# A minibinder interface on 50S ribosomal protein L30

Target, 50S ribosomal protein L30: MYCVIRIRGTIGVDFKIKYTLGNLRLNKPNHCIIVPENEYFLGMLKKAKDFIAYGTIDEEFAKQIDKKRKCETPDKTIKLYRLCPPRKGFERGGIRLGFNQKGALGNRGEKIKELVEKML

Starting minibinder, 63 residues: VIRIIIKLLKYLLKILRKKYKNSYKIYKILEKIAEYYAKKYNSERLFFELFKELHKLMIKIIA

Computed backbone of the complex, before any changes:
Amino acid sequence: MYCVIRIRGTIGVDFKIKYTLGNLRLNKPNHCIIVPENEYFLGMLKKAKDFIAYGTIDEEFAKQIDKKRKCETPDKTIKLYRLCPPRKGFERGGIRLGFNQKGALGNRGEKIKELVEKML
Amino acid sequence: VIRIIIKLLKYLLKILRKKYKNSYKIYKILEKIAEYYAKKYNSERLFFELFKELHKLMIKIIA
């Protein structure tokens, strides 16, 4: 499963990216979605990579999220959760740099679980 | 007009599913077609509606 967290706001952002975030139901910072692993969702995540943090989680962790937060969507394909801002903040690079540059954005693989745990 | 374009997208989705395995590749082709019609009618609202309907179609085929 992909787990995705909206990080940055969209002021001055290309309208296709805004629409992509909207289709993912990621309309506010700190919102989190869980989606199936497939090419369609991966492509959408890559398109919006500069505004989100994403990675893979297992079903057991997805159940833990669902237990601690109310799912905001009746849509079974995209599960939306409202999370708190992360305890101790984001990575040192901030919200404008990718994970490879010690920032918050982009693909962090299985380490997305660590970020989610700070926001539950 | 939007209903006709949606029927075209649904038809093309059927054809493209036979030809391509990658669901994002199918999506990108259909997205370009939706952009073409949005430009043709000079309507951002048309693009929004087509983009939303395309997403719904993609959800159905990958669910």

The site is mostly helical. One side presents target F15, K16, Y19 and N23, and the other presents target E39, Y40, F41, G43, M44 and K47, with loop residues N38 and T77 at the edge.

In the starting binder, Y24 and Y27 on helix 2 rest against target Y40, while E31 and E35 form salt bridges with target K47 and K16, respectively. Helix 3 places F47, F48 and F51 on target Y19, and H55, M58 and I62 on target Y40.

All structures and binding changes here are computational predictions, not observations. Each design is made from and compared with the reference, the best design so far. Changes always name binder residues.

## The surfaces around target Y19 and Y40

N22Y, E31G and F51H together are predicted to diminish binding sharply. The model cannot place this design reliably, so its contacts are unknown. Glycine removes the salt bridge to target K47 and may loosen helix 2, while histidine offers target Y19 a more polar ring.

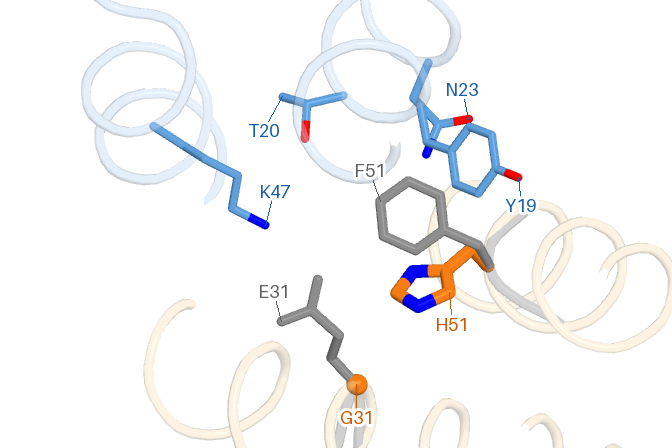
F51H and E31G laid onto the earlier pose, with old side chains in gray, new ones in orange, and target Y19, T20, N23 and K47 in blue. Here and below, any dashes link polar atoms that lie close in one sampled model; a bond that most other predictions lack is treated as absent in the text.

F51M alone is predicted to boost binding and becomes the reference. Phenylalanine touches target Y19 and N23, whereas methionine keeps only Y19. Elsewhere, binder Y24 gains contact with target M44, and binder E35 stops packing against target K16. A flexible hydrophobic side chain may let the helices settle better.

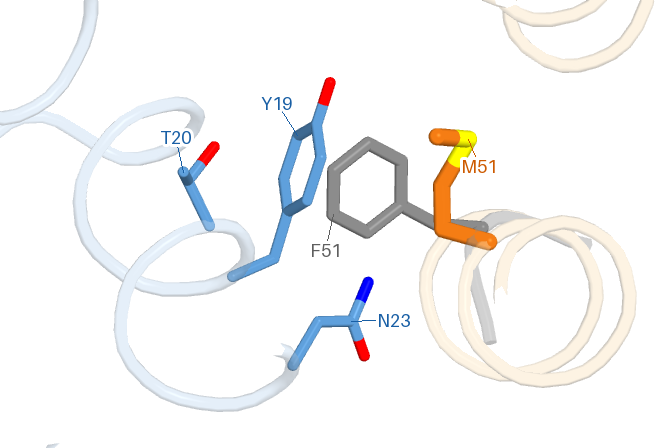
F51M beside target Y19, T20 and N23.

For Y27A, K28Q and I62M, the predicted effect is strongly negative, and no dependable pose emerges. In the reference, binder Y27 and I62 both cover target Y40, with I62 also meeting target F41. Losing the Y27 ring is a plausible cause, though it is not isolated.

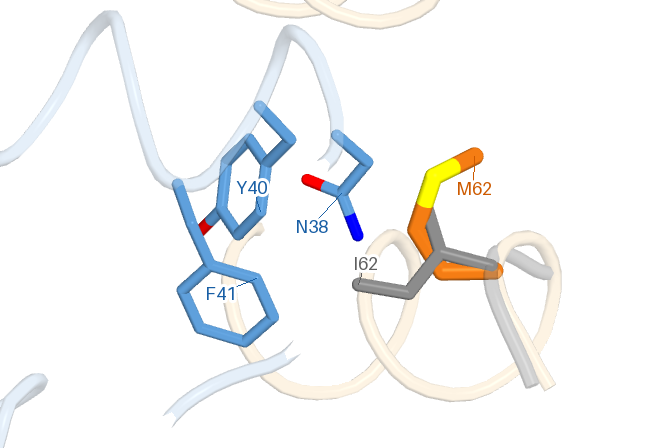
I62M near target N38, Y40 and F41.

Y24F, I61A and I62V have a positive predicted effect, and all carry forward. Binder F24 stays on target Y40, G43 and M44 but leaves E39. Binder V62 trades target Y40 and F41 for N38, and position 61 has no lasting contact either way. The backbone of binder M51 also gains a hydrogen bond to target N23. No single change can take the credit.

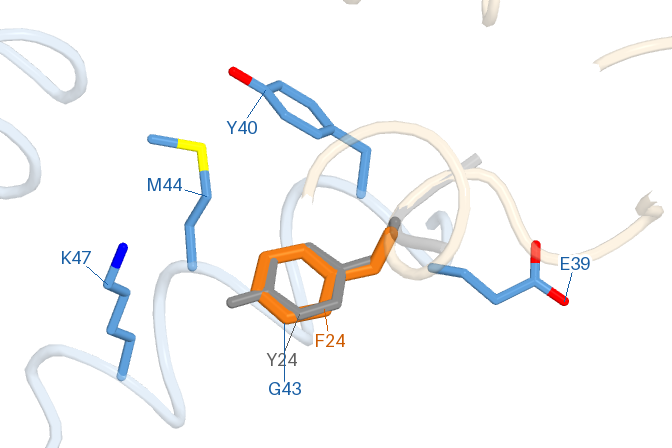
Y24F among target E39, Y40, G43, M44 and K47.

## The target F15 and Y19 patch

F48Y leaves predicted binding essentially unchanged, so the reference stays. Either ring lies against target Y19, and the hydroxyl finds no new partner.

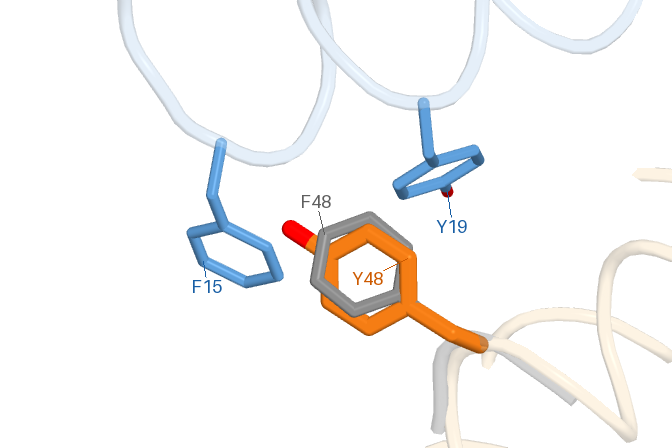
F48Y beside target F15 and Y19.

Combining S23L, K28E and F48Y is predicted to diminish binding. Binder S23 hydrogen-bonds to the backbone of target Y40, whereas leucine leans on target E39 and bonds to it through its own backbone. Position 28 has no stable contact before or after. Binder F24 and Y27 gain some packing, but H55 loses target M44. Since F48Y alone is neutral, the other changes are the likelier cause.

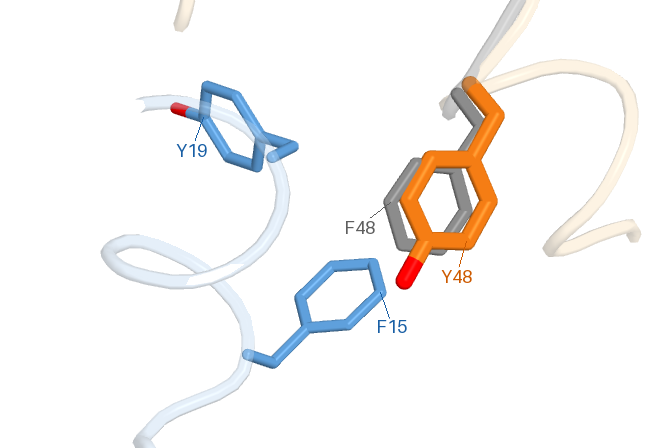
F48Y in this combination, with target F15 and Y19.

E44M, F48Y and A63Q are predicted to boost binding, giving a new reference. Binder position 44 still meets target F15, Y48 stays on target Y19, and Q63 just grazes target T77. Methionine probably suits the nonpolar F15 ring better than a charged glutamate does, although the contacts hardly differ.

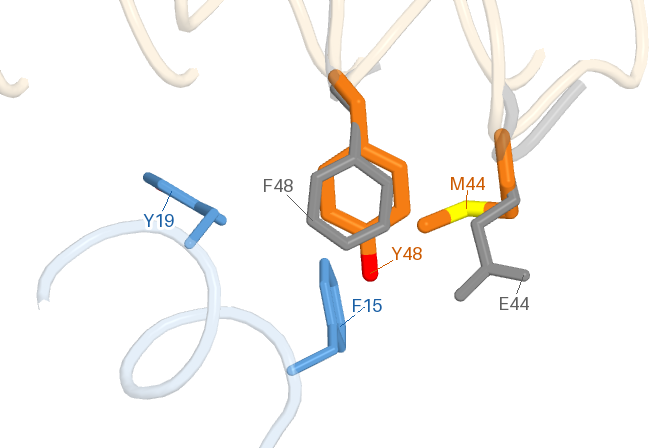
F48Y and E44M with target F15 and Y19.

## The target E39 to M44 face and its rim

The predicted effect of F24R is negative. Phenylalanine covers target Y40, G43 and M44, while arginine meets E39 and G43 and brings its positive charge near target K46. Lost hydrophobic packing and charge repulsion may both contribute.

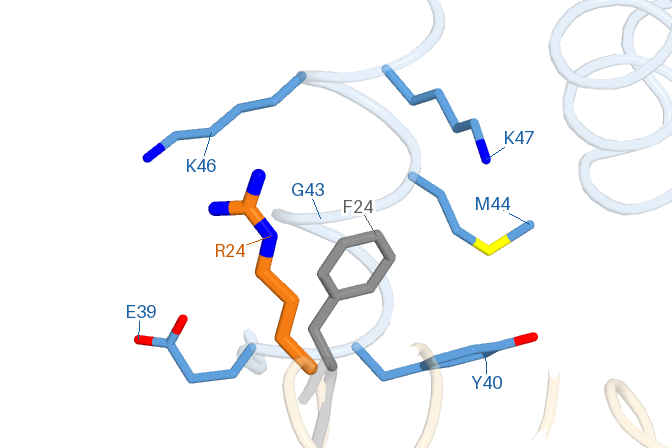
F24R among target E39, Y40, G43, M44 and K46.

F24R with K52I and I59V is predicted to diminish binding greatly, leaving no trustworthy pose. In the reference, binder K52 only brushes target N23, while I59 sits against target F41 and T77. Shortening I59 may add to the cost of the arginine.

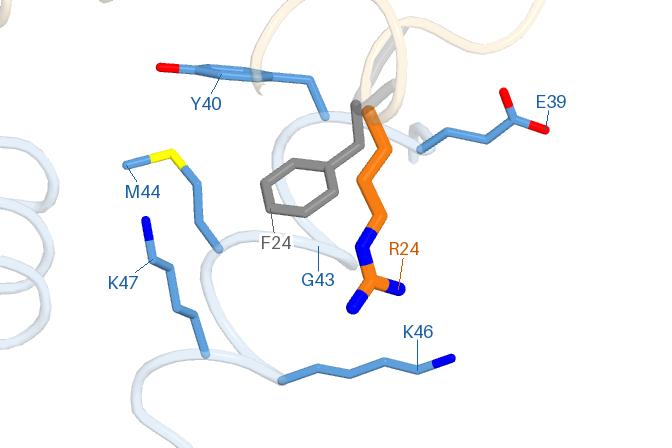
F24R laid onto the earlier pose, near target Y40, G43, M44 and K46.

K21S makes no appreciable difference to predicted binding and is not kept here. Both versions of this loop residue only skim target E39. Binder K28 also comes near the like charge of target K47, with no evident net cost.

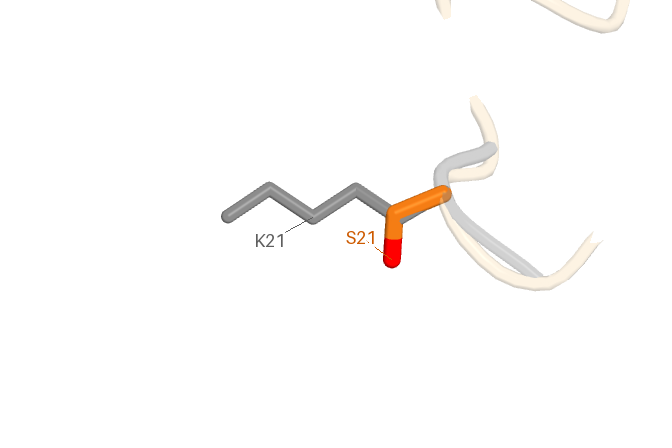
K21S, with no target residue close enough to be drawn.

With K21T, N22E, E35G and I59Y, the predicted effect is strongly negative. The binder's placement is uncertain, but several causes are possible. N22E puts an acid beside target E39, E35G removes the salt bridge to target K16, and tyrosine may be too bulky for the space at target F41 and T77.

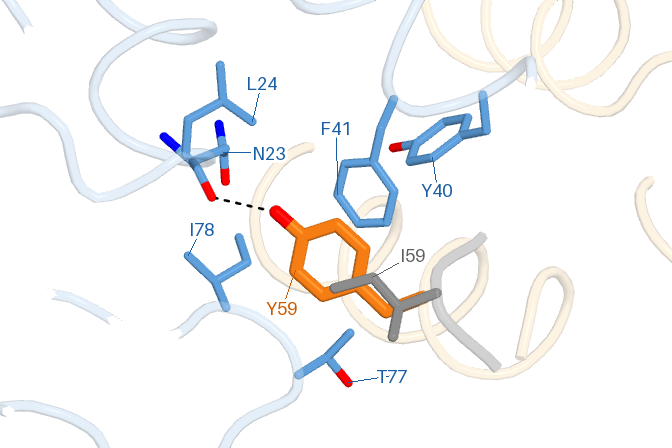
I59Y near target Y40, F41, T77 and I78.

## Binder helix 2 and its helix 3 neighbours

E31P, Y48W and M51Q are predicted to diminish binding severely, and the complex cannot be modelled with confidence. All three positions engage target Y19 in the reference, where binder E31 hydrogen-bonds to it and also pairs with target K47. Proline can do neither and may kink the helix, while the other changes alter the size and polarity of the packing.

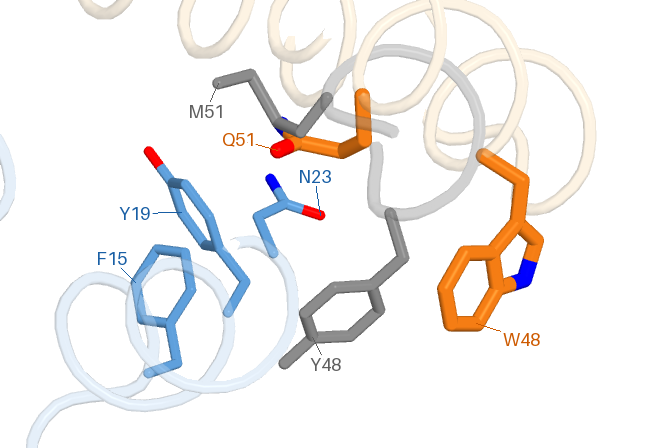
Y48W and M51Q laid onto the earlier pose, with target F15, Y19 and N23.

F24K, Y27L and E31F have a large negative predicted effect, with no reliable placement. The design removes both helix 2 rings from target Y40, along with the carboxylate serving target Y19 and K47. Any of these losses could matter.

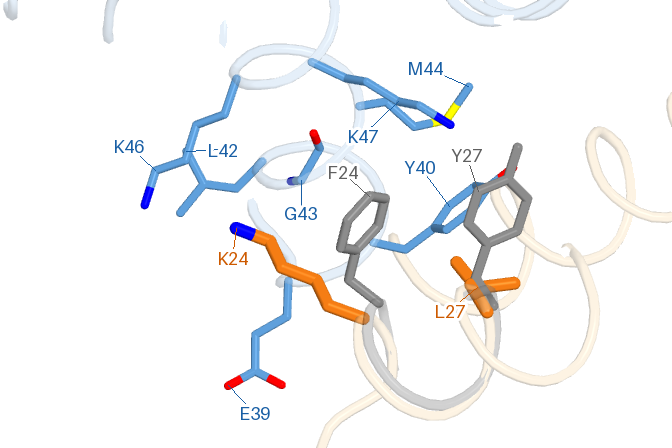
F24K and Y27L laid onto the earlier pose, near target Y40, G43, M44 and K47.

K21S, S23P, F24Y and K28L are predicted to boost binding and form the next reference. Binder P23 packs against target E39 and Y40 in place of serine's hydrogen bonds, and Y24 retains target Y40, G43 and M44. Binder S21 remains marginal, L28 has no persistent contact, and E31 loses its salt bridge to target K47. Proline often suits the start of a helix and may steady this one, but its contribution is not isolated.

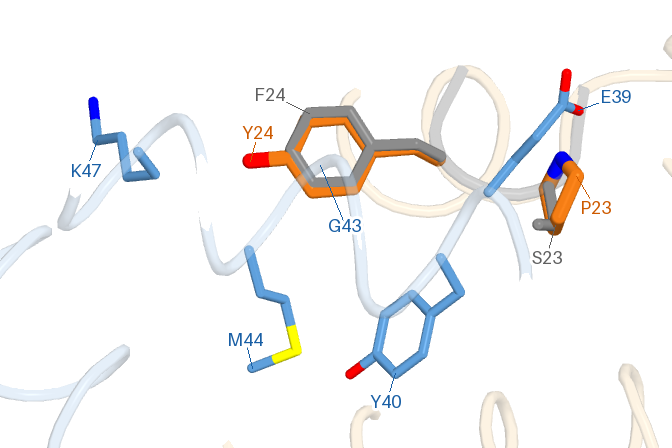
F24Y and S23P with target E39, Y40, G43 and M44.

For Y24R, Y27M, E31F and K52R, the predicted effect is heavily negative. No credible pose is available to explain it. Removing the rings on target Y40 and the hydrogen bond from binder E31 to target Y19 probably matters more than altering K52, which scarcely reaches target N23.

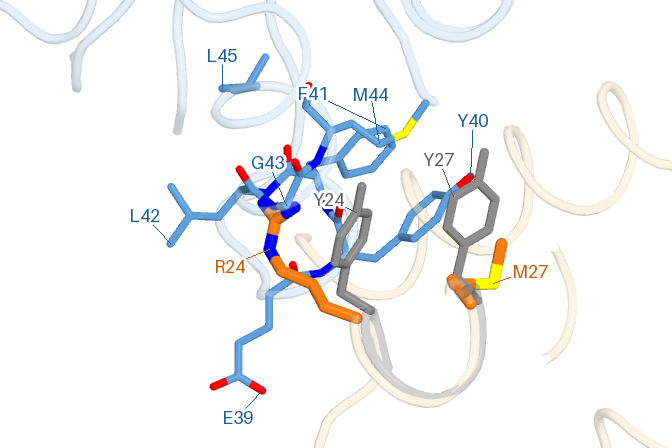
Y24R and Y27M laid onto the earlier pose, near target E39, Y40, G43 and M44.

Y24F, Y27S and F47L are predicted to diminish binding markedly. Binder F24 keeps the same partners, and S27 still touches target Y40 despite its small size. Binder L47 holds target F15 but loses Y19, while E31 regains its salt bridge to target K47. Because earlier references carry F24, the lost rings at binder positions 27 and 47 are the likelier explanation.

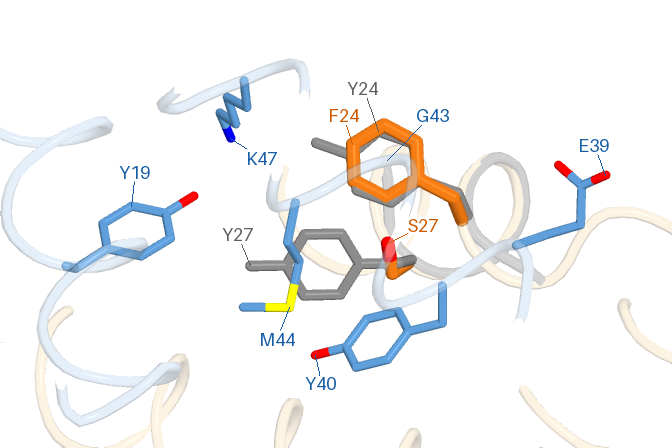
Y24F and Y27S with target Y19, Y40, G43 and M44.

Y24N, K52Q and V62N give a strongly negative predicted effect. Binder N24 exchanges packing on target Y40, G43 and M44 for a hydrogen bond to the E39 backbone, and binder N22 loses its contact with E39. Binder N62 touches target Y40 and bonds to N38 through its own backbone, while Q52 stays peripheral. The new hydrogen bonds and a restored salt bridge from binder E31 apparently cannot replace the ring's packing.

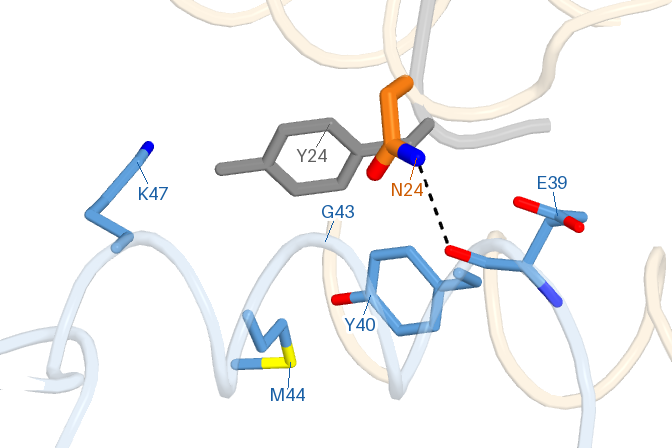
Y24N among target E39, Y40, G43 and M44.

P23I, Y24G and F47R are predicted to diminish binding. Binder I23 keeps target E39 but loses Y40, G24 hardly reaches either, and R47 keeps target F15 but loses Y19. Binder E31 and E35 gain contacts with target Y19, and E31 pairs with target K47 again. Reduced packing probably accounts for the decline, though the contacts do not clearly explain why it is milder than in the Y24N design.

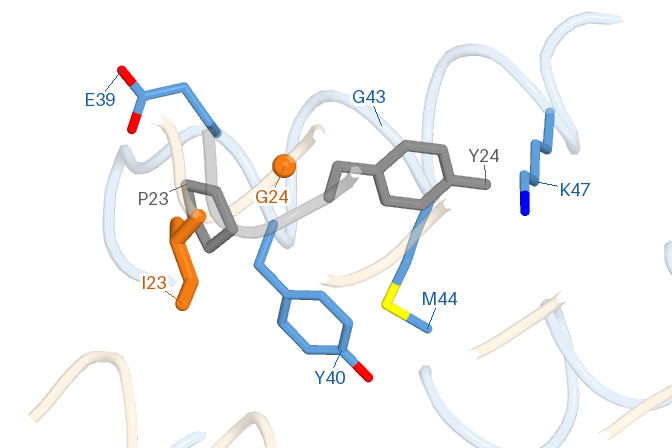
Y24G and P23I with target E39, Y40, G43 and M44.

## The whole interface

The best design overall is the reference formed by K21S, S23P, F24Y and K28L: VIRIIIKLLKYLLKILRKKYSNPYKIYLILEKIAEYYAKKYNSMRLFYELMKELHKLMIKAVQ

Relative to the start, it carries K21S, S23P, K28L, E44M, F48Y, F51M, I61A, I62V and A63Q, with position 24 back at tyrosine. Together these changes are predicted to boost binding greatly, and the interface is modelled with confidence.

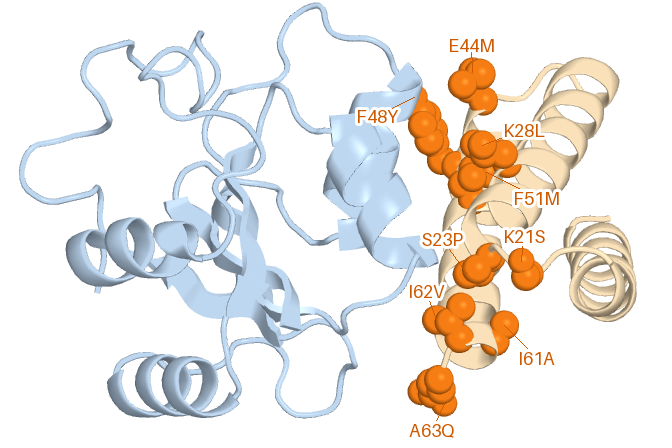
The final complex, with the target in pale blue, the binder in pale orange and side chains that differ from the start as orange spheres.

The predictions favor hydrophobic cover around target Y40 and Y19. At Y40, that means tyrosine or phenylalanine at binder position 24 and tyrosine at 27, with proline accepted at 23. At target F15 and Y19, it means aromatic rings at binder positions 47 and 48, methionine at 51 and perhaps methionine at 44.

The favored designs also keep binder E31 and E35 as polar partners for target Y19 and K16, and I59 against target F41 and T77. Binder H55 and M58 contact target Y40 but are never varied. Single changes support the preferences at positions 24 and 51, while most others rest on combinations.

The predictions disfavor charged, small or polar non-aromatic residues at binder position 24, loss of the rings at 27 or 47, and glycine or proline in the middle of helix 2. Extra hydrogen bonds or salt bridges are not expected to make up for lost aromatic packing.